Student: The surface this nanobody covers takes in two helical stretches, the loop between them and part of a strand. The target is an SCP2 domain-containing protein from Geomonas.

Target sequence: MIEPMISEMEAAFCKGVFDKVTVFRFHLEQDTVTIAVGPDGYRVVRGATPEPVDCECSTSAAMFTKIWYDAYRPGLMDFLGGAIRCDNPLLLPGFLKAFGR

Starting nanobody: QVQLVESGGGMVQPGGSLRLSCAASGFTFSSYSMSWVRRAPGKGPEWVSVINAGGSSTSYADSVEGRFTISRDNAKNTLYLQMNSLKPEDTALYYCARLNKAGEPSGLYWGQGTQVTVSS

Structure prediction before any mutation:
Amino acid sequence: MIEPMISEMEAAFCKGVFDKVTVFRFHLEQDTVTIAVGPDGYRVVRGATPEPVDCECSTSAAMFTKIWYDAYRPGLMDFLGGAIRCDNPLLLPGFLKAFGR
Amino acid sequence: QVQLVESGGGMVQPGGSLRLSCAASGFTFSSYSMSWVRRAPGKGPEWVSVINAGGSSTSYADSVEGRFTISRDNAKNTLYLQMNSLKPEDTALYYCARLNKAGEPSGLYWGQGTQVTVSS
Repeated sequence: MIEPMISEMEAAFCKGVFDKVTVFRFHLEQDTVTIAVGPDGYRVVRGATPEPVDCECSTSAAMFTKIWYDAYRPGLMDFLGGAIRCDNPLLLPGFLKAFGR
Repeated sequence: QVQLVESGGGMVQPGGSLRLSCAASGFTFSSYSMSWVRRAPGKGPEWVSVINAGGSSTSYADSVEGRFTISRDNAKNTLYLQMNSLKPEDTALYYCARLNKAGEPSGLYWGQGTQVTVSS
């Protein structure tokens, strides 16, 4: 499920949303992807890397699909209750904006 | 066994200051991002601020940025919120909340809250 997202990112990327490189890791069921988003570009690494990241999130494929494709924005209780687990949820709006979502 | 106990609330005049504290126990406090959440009368809960596990990265809701400062003391297992230039719209019940980590079982971890009332 991560491959369709990765294929869409290049055409959707918006420069300047982050002033410095900001690194995200997403665990989407059994898939893991690490995405470094900079002011002028981004990089994708498939899988987990050993380095700490700025925002590490875990959620279901269904929740991710709603967010990425259906414009769903998780509420406070989705984060606190664990439907989406995220250690830095205030960074997520910027990630979505950087990729046109 | 996760316990979060907020304190430091009270009544203040507009323009005043308060410092909230949250005592944490039952988990490795220094390993988790922490947050302050508030619930104003007649409204749903809203984020106030988030701080990462090490204390090096903070973020704030637009309505409080520049006035509130989140901090933590990992040696004392305590989270703080310094609130300056308080306004009547800051009146709310303030909760200390622990964020869930990826790769761990999730749960709802917040305290009972401490009341802040800003009125003339």

How do the two meet?

Tutor: All structures here come from models, and every effect on binding is computed from them rather than measured. With each chain numbered sequentially, the binder's framework lies against target L76, F79 and L80, CDR2 covers target L90, and CDR3 runs along the target loop carrying R85 and D87. Each step mutates the template, meaning the best design so far.

Student: Binder L99, in CDR3, rests against target D87 and P89. What does L99E do?

Tutor: Predicted affinity falls steeply, and the template stays. No reliable pose emerges, so new contacts are unknown. A carboxylate probably suffers beside the acidic D87 and the nonpolar ring of P89.

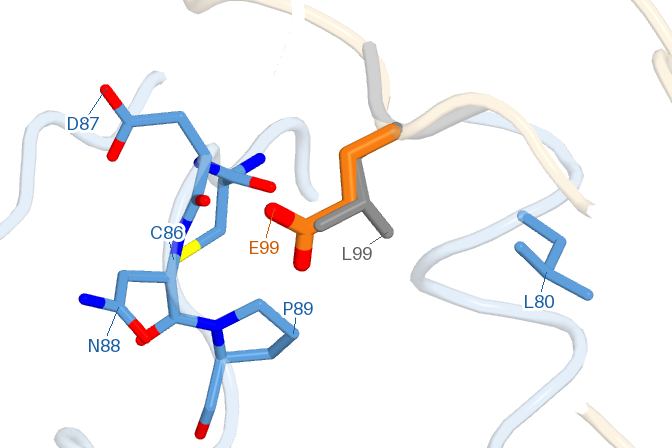
L99E laid onto the earlier pose near target L80, D87 and P89, with the old side chain gray, the new one orange and target residues blue. Throughout, dashed lines are the polar contacts of just the one model drawn; the description keeps to bonds found in a majority of the models.

Student: And L99D/K101Q? That replaces the same leucine along with binder K101, which only grazes target R85.

Tutor: Again predicted affinity falls a long way, with no trustworthy pose. The mutations can't be separated, but both acids tried at position 99 accompany a large loss, suggesting that negative charge is unwelcome there.

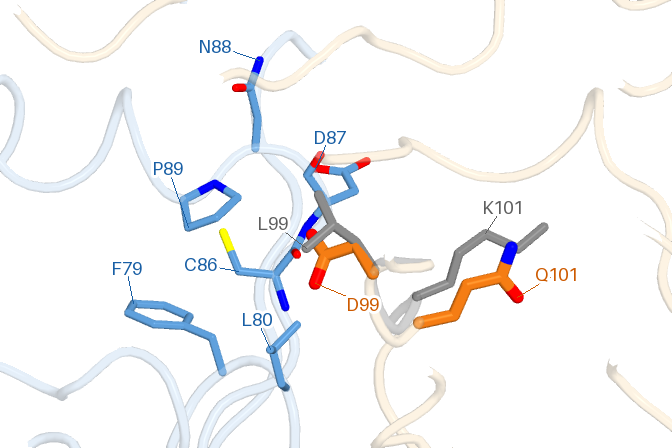
L99D/K101Q laid onto the earlier pose, near target F79, L80, D87 and P89.

Student: Binder A102 touches target E56, on a strand. What happens with A102V?

Tutor: Predicted affinity rises, and this becomes the template. Valine reaches target H27, C57, S58 and R85 as well as E56, so its extra methyl groups probably fill space that alanine leaves empty. Contacts shift elsewhere too: binder S57 meets target L90 and binder A97 and L99 meet target L80, while framework P45 and W47 give up some packing.

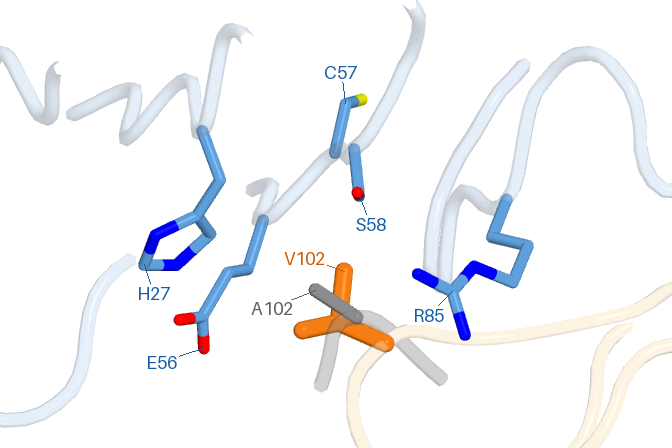
A102V among target H27, E56, C57, S58 and R85.

Student: In this template, binder K101 lies against target D87. What about K101E?

Tutor: It makes predicted affinity fall, so lysine stays. The glutamate sits close to the like charge of D87, and repulsion is the likely cost.

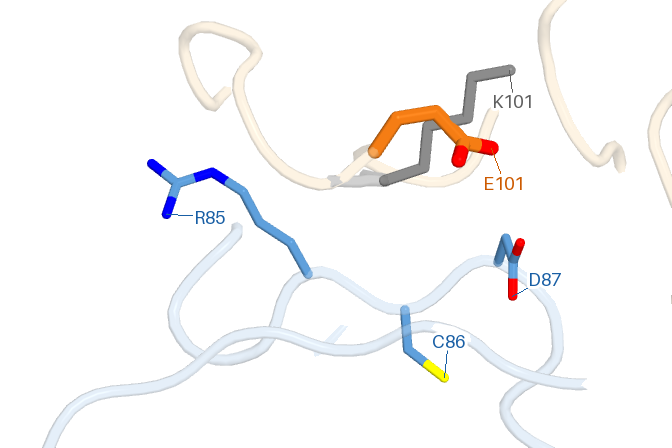
K101E beside target R85, C86 and D87.

Student: Over in CDR2, S59 just brushes target L90. How does S59M fare?

Tutor: Predicted affinity holds about level, and the template is unchanged. Methionine does settle against L90, but that added contact brings no evident benefit.

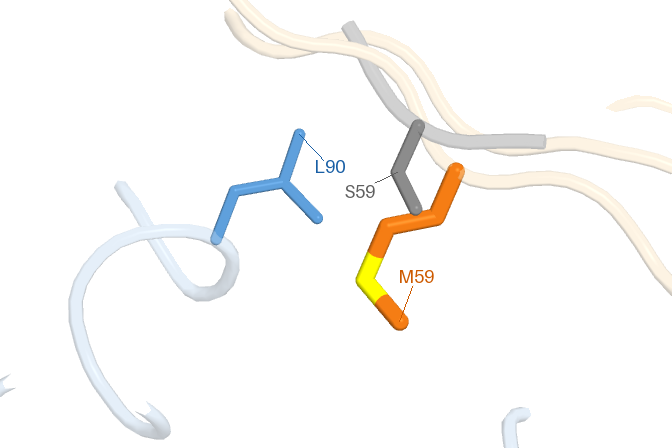
S59M next to target L90.

Student: Next is N100G/G107A. Binder N100 hydrogen-bonds to the backbone of target F79 and L80, touches G82 and R85, and pairs backbone to backbone with C86. Binder G107 skims target L80.

Tutor: Predicted affinity falls, and neither mutation is kept. The pose shifts, leaving G100 in faint contact with target C86 and D87, while A107 still only skims L80. Losing the asparagine's hydrogen bonds is a plausible cause, though the alanine could also disturb the loop.

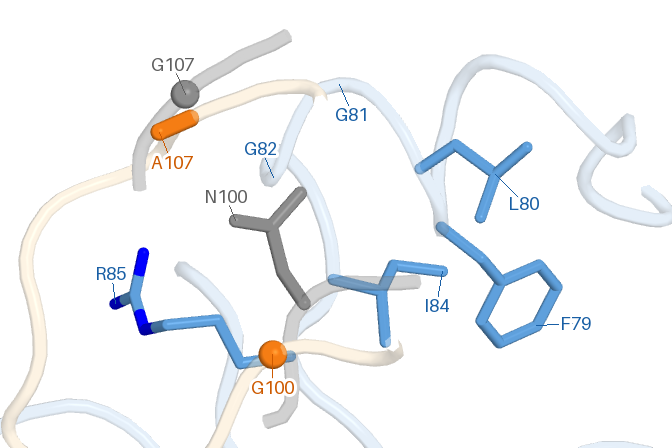
N100G/G107A with target F79, L80, G81, G82 and R85.

Student: What of V50S/E104Q? Binder V50 leans on target L90, and the backbone of binder E104 hydrogen-bonds to target R85.

Tutor: Here predicted affinity falls, so the template stands. Q104 keeps the backbone bond, but the small, polar S50 hardly reaches L90. Lost hydrophobic packing may be responsible, although this step doesn't isolate it.

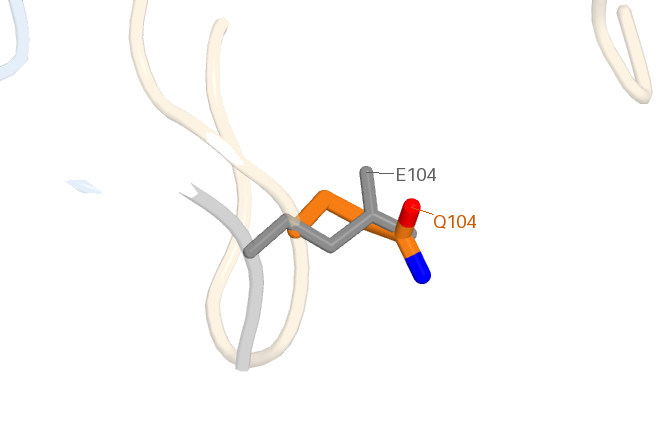
E104Q, with no target residue close enough to be drawn.

Student: Binder R98 makes only glancing contact with target L80. What follows from R98Y?

Tutor: A large fall in predicted affinity, with no dependable pose, so arginine stays. Its target contacts don't explain this. Sitting at the base of CDR3, it may help hold that loop in shape.

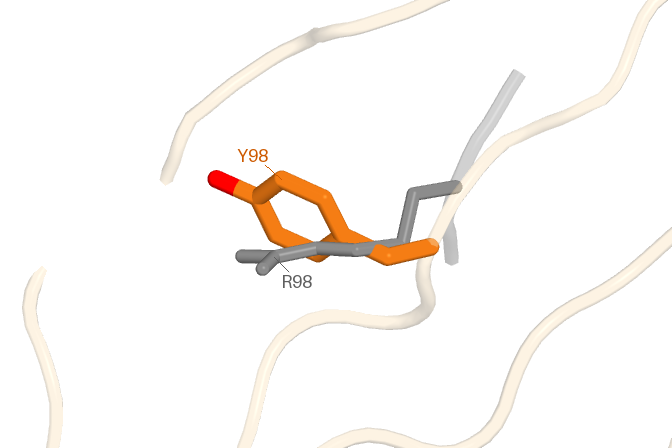
R98Y, with no target residue near enough to appear.

Student: Now N52A/L108W. Binder N52 lightly touches target N88 and L90, and binder L108 sits against target L80.

Tutor: Predicted affinity is about the same, and the pair isn't carried forward. A52 remains in marginal contact, while W108 spreads across target M77, L80 and G81. Either both mutations matter little or their effects cancel.

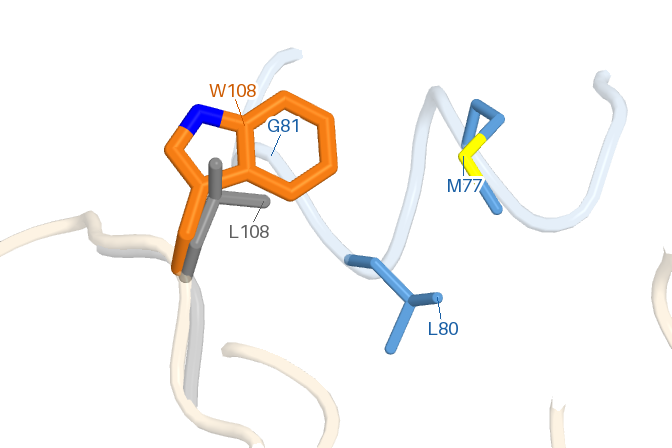
L108W with target M77, L80 and G81.

Student: What if that leucine on target L80 changes alone, as L108F?

Tutor: There is no real change in predicted affinity, so leucine remains. Phenylalanine covers target M77, L80 and G81, as tryptophan does. The position seems to tolerate larger hydrophobic side chains without rewarding them.

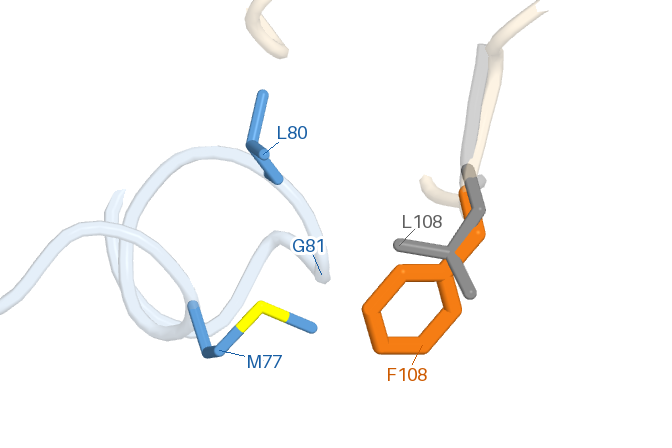
L108F with target M77, L80 and G81.

Student: Back to binder K101, against target D87. What does K101I give?

Tutor: Predicted affinity stays roughly where it is, and so does the template. Isoleucine also rests on D87. Since a neutral side chain serves and glutamate doesn't, avoiding repulsion appears to matter more than supplying a positive charge.

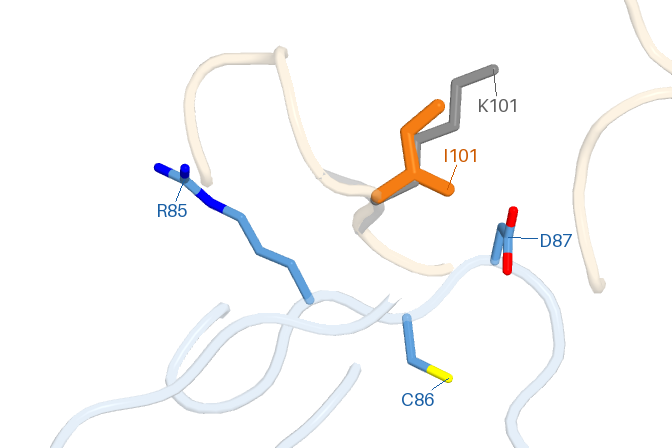
K101I beside target R85, C86 and D87.

Student: Binder S57, in CDR2, contacts target L90. How about S57M?

Tutor: With this mutation predicted affinity rises, and M57 joins V102 in the template. Methionine touches both L90 and L91 on the target helix. Its long, flexible, nonpolar side chain probably suits these neighboring leucines better than a short hydroxyl-bearing one.

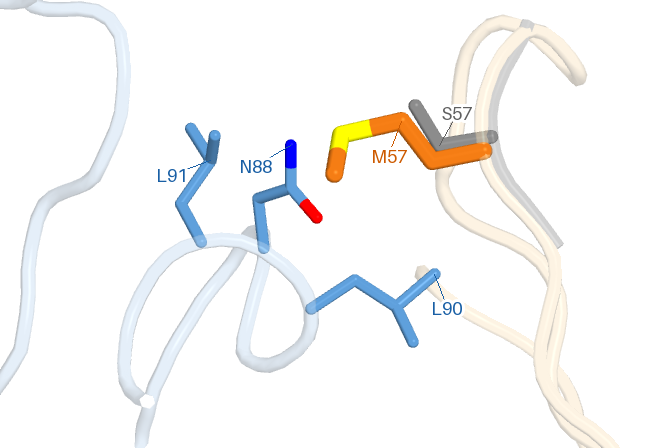
S57M near target N88, L90 and L91.

Student: Binder S106 sits at the fringe of target G81, G82 and R85. What does S106F do?

Tutor: Predicted affinity falls, and the mutation is dropped. The ring lies on target L80, G81 and G82, but binder N100 loses its hydrogen bonds to the backbone of target F79 and L80, along with its G82 contact. The bulk apparently displaces interactions worth more than those it adds.

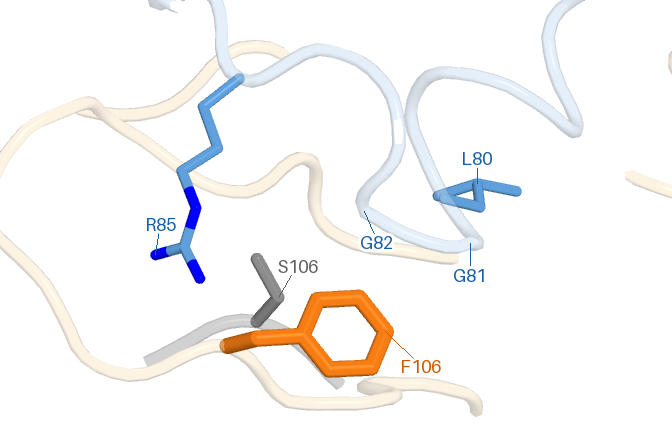
S106F with target L80, G81, G82 and R85.

Student: And G54D/S106G? That changes the same serine plus binder G54, which has no consistent contact with the target.

Tutor: Predicted affinity rises, so both enter the template. D54 finds no steady partner either, G106 only grazes target R85, and binder L108 picks up target M77. Glycine might let CDR3 settle more comfortably, but the contacts explain little, and neither mutation can take the credit alone.

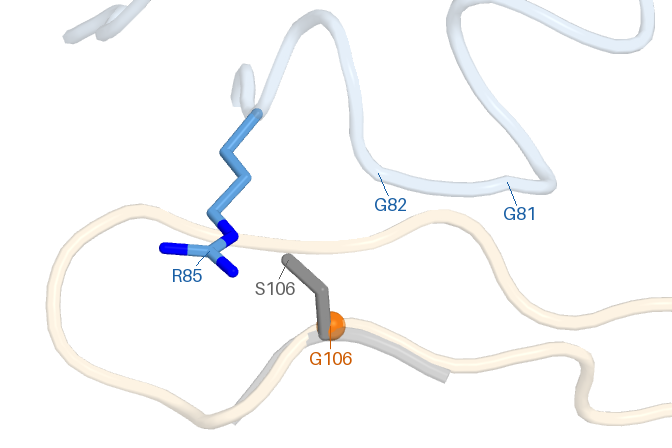
S106G near target G81, G82 and R85.

Student: Binder M57 spans target L90 and L91. What is the effect of M57E?

Tutor: A fall in predicted affinity, so methionine is retained. Glutamate keeps L90 but loses L91, and binder L108 slips off target M77. Together with the serine result, this suggests the leucines favor a partner that is both long and nonpolar.

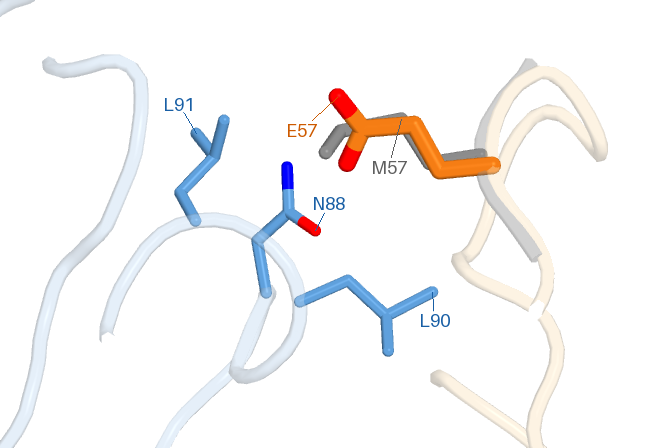
M57E near target N88, L90 and L91.

Student: Binder L99 now lies against target L80 and P89. What about its isomer, with L99I?

Tutor: Predicted affinity rises, and the template takes I99. Isoleucine keeps P89 and contacts target F79 in place of L80. Branching closer to the backbone probably fits this hydrophobic spot better, while preserving the nonpolar character that both acids lack.

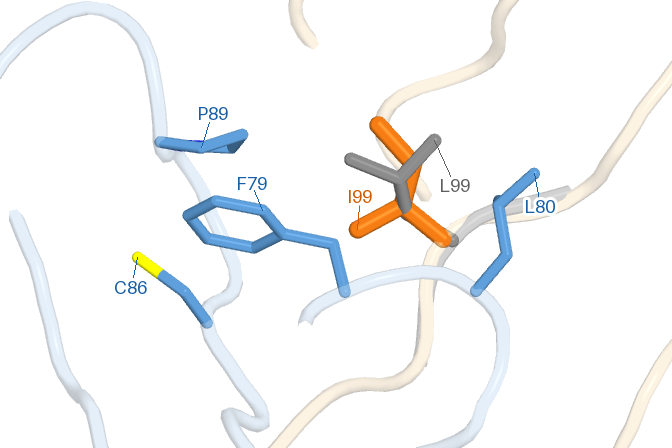
L99I among target F79, L80, C86 and P89.

Student: Binder V102 touches target H27, E56, C57, S58 and R85. How does V102G turn out?

Tutor: Predicted affinity falls, and valine stays. The glycine backbone hydrogen-bonds to target E56 and D87, and that of binder G103 to target S58. However, the valine's packing is gone, binder I99 loses target F79, and binder N100 loses target G82. The new bonds seemingly can't replace a side chain that fills the site, which agrees with valine's advantage over alanine.

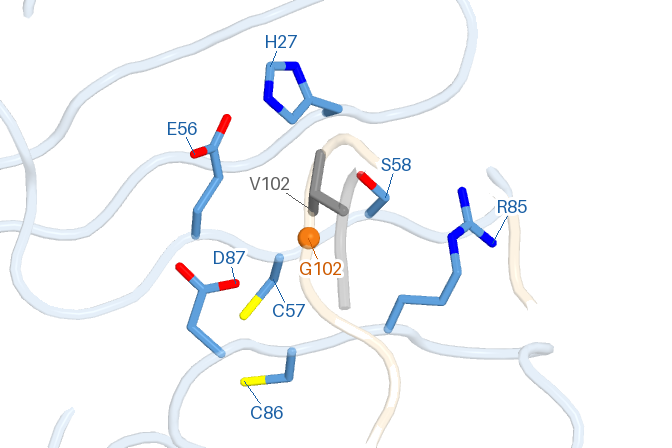
V102G with target H27, E56, S58, R85 and D87.

Student: Which design comes out best overall?

Tutor: The one carrying G54D/S57M/L99I/A102V/S106G. Its predicted affinity is far above that of the start, and its interface is modelled with confidence.

Final nanobody: QVQLVESGGGMVQPGGSLRLSCAASGFTFSSYSMSWVRRAPGKGPEWVSVINADGSMTSYADSVEGRFTISRDNAKNTLYLQMNSLKPEDTALYYCARINKVGEPGGLYWGQGTQVTVSS

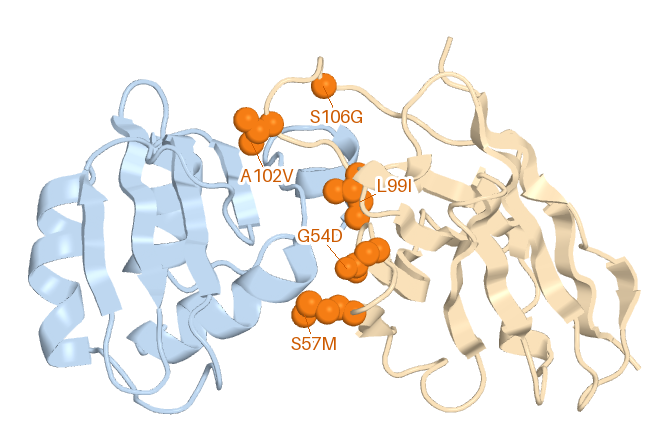
The whole final complex, with the target pale blue, the binder pale orange and the side chains that differ from the start as orange spheres.

Student: So what does this target want from a binder?

Tutor: The predictions favor well-fitted nonpolar side chains around a set of hydrogen bonds to the target's backbone. On the binder, that means isoleucine at 99 against target F79 and P89, valine at 102 against the target's strands, and methionine at 57 over target L90 and L91, probably helped by valine at 50. Binder N100 and S33 bond to the target's backbone, while binder V37, W47, L108 and W110 cover the helix bearing target L76, M77 and L80.

They disfavor acids at binder positions 57, 99 and 101, a bulky ring at 106, tyrosine in place of R98, and glycine at 102 or, less certainly, at 100. Extra contact at 59 or 108 brings no predicted gain, so a larger side chain seems useful only where it fits the surface and leaves the neighboring hydrogen bonds intact.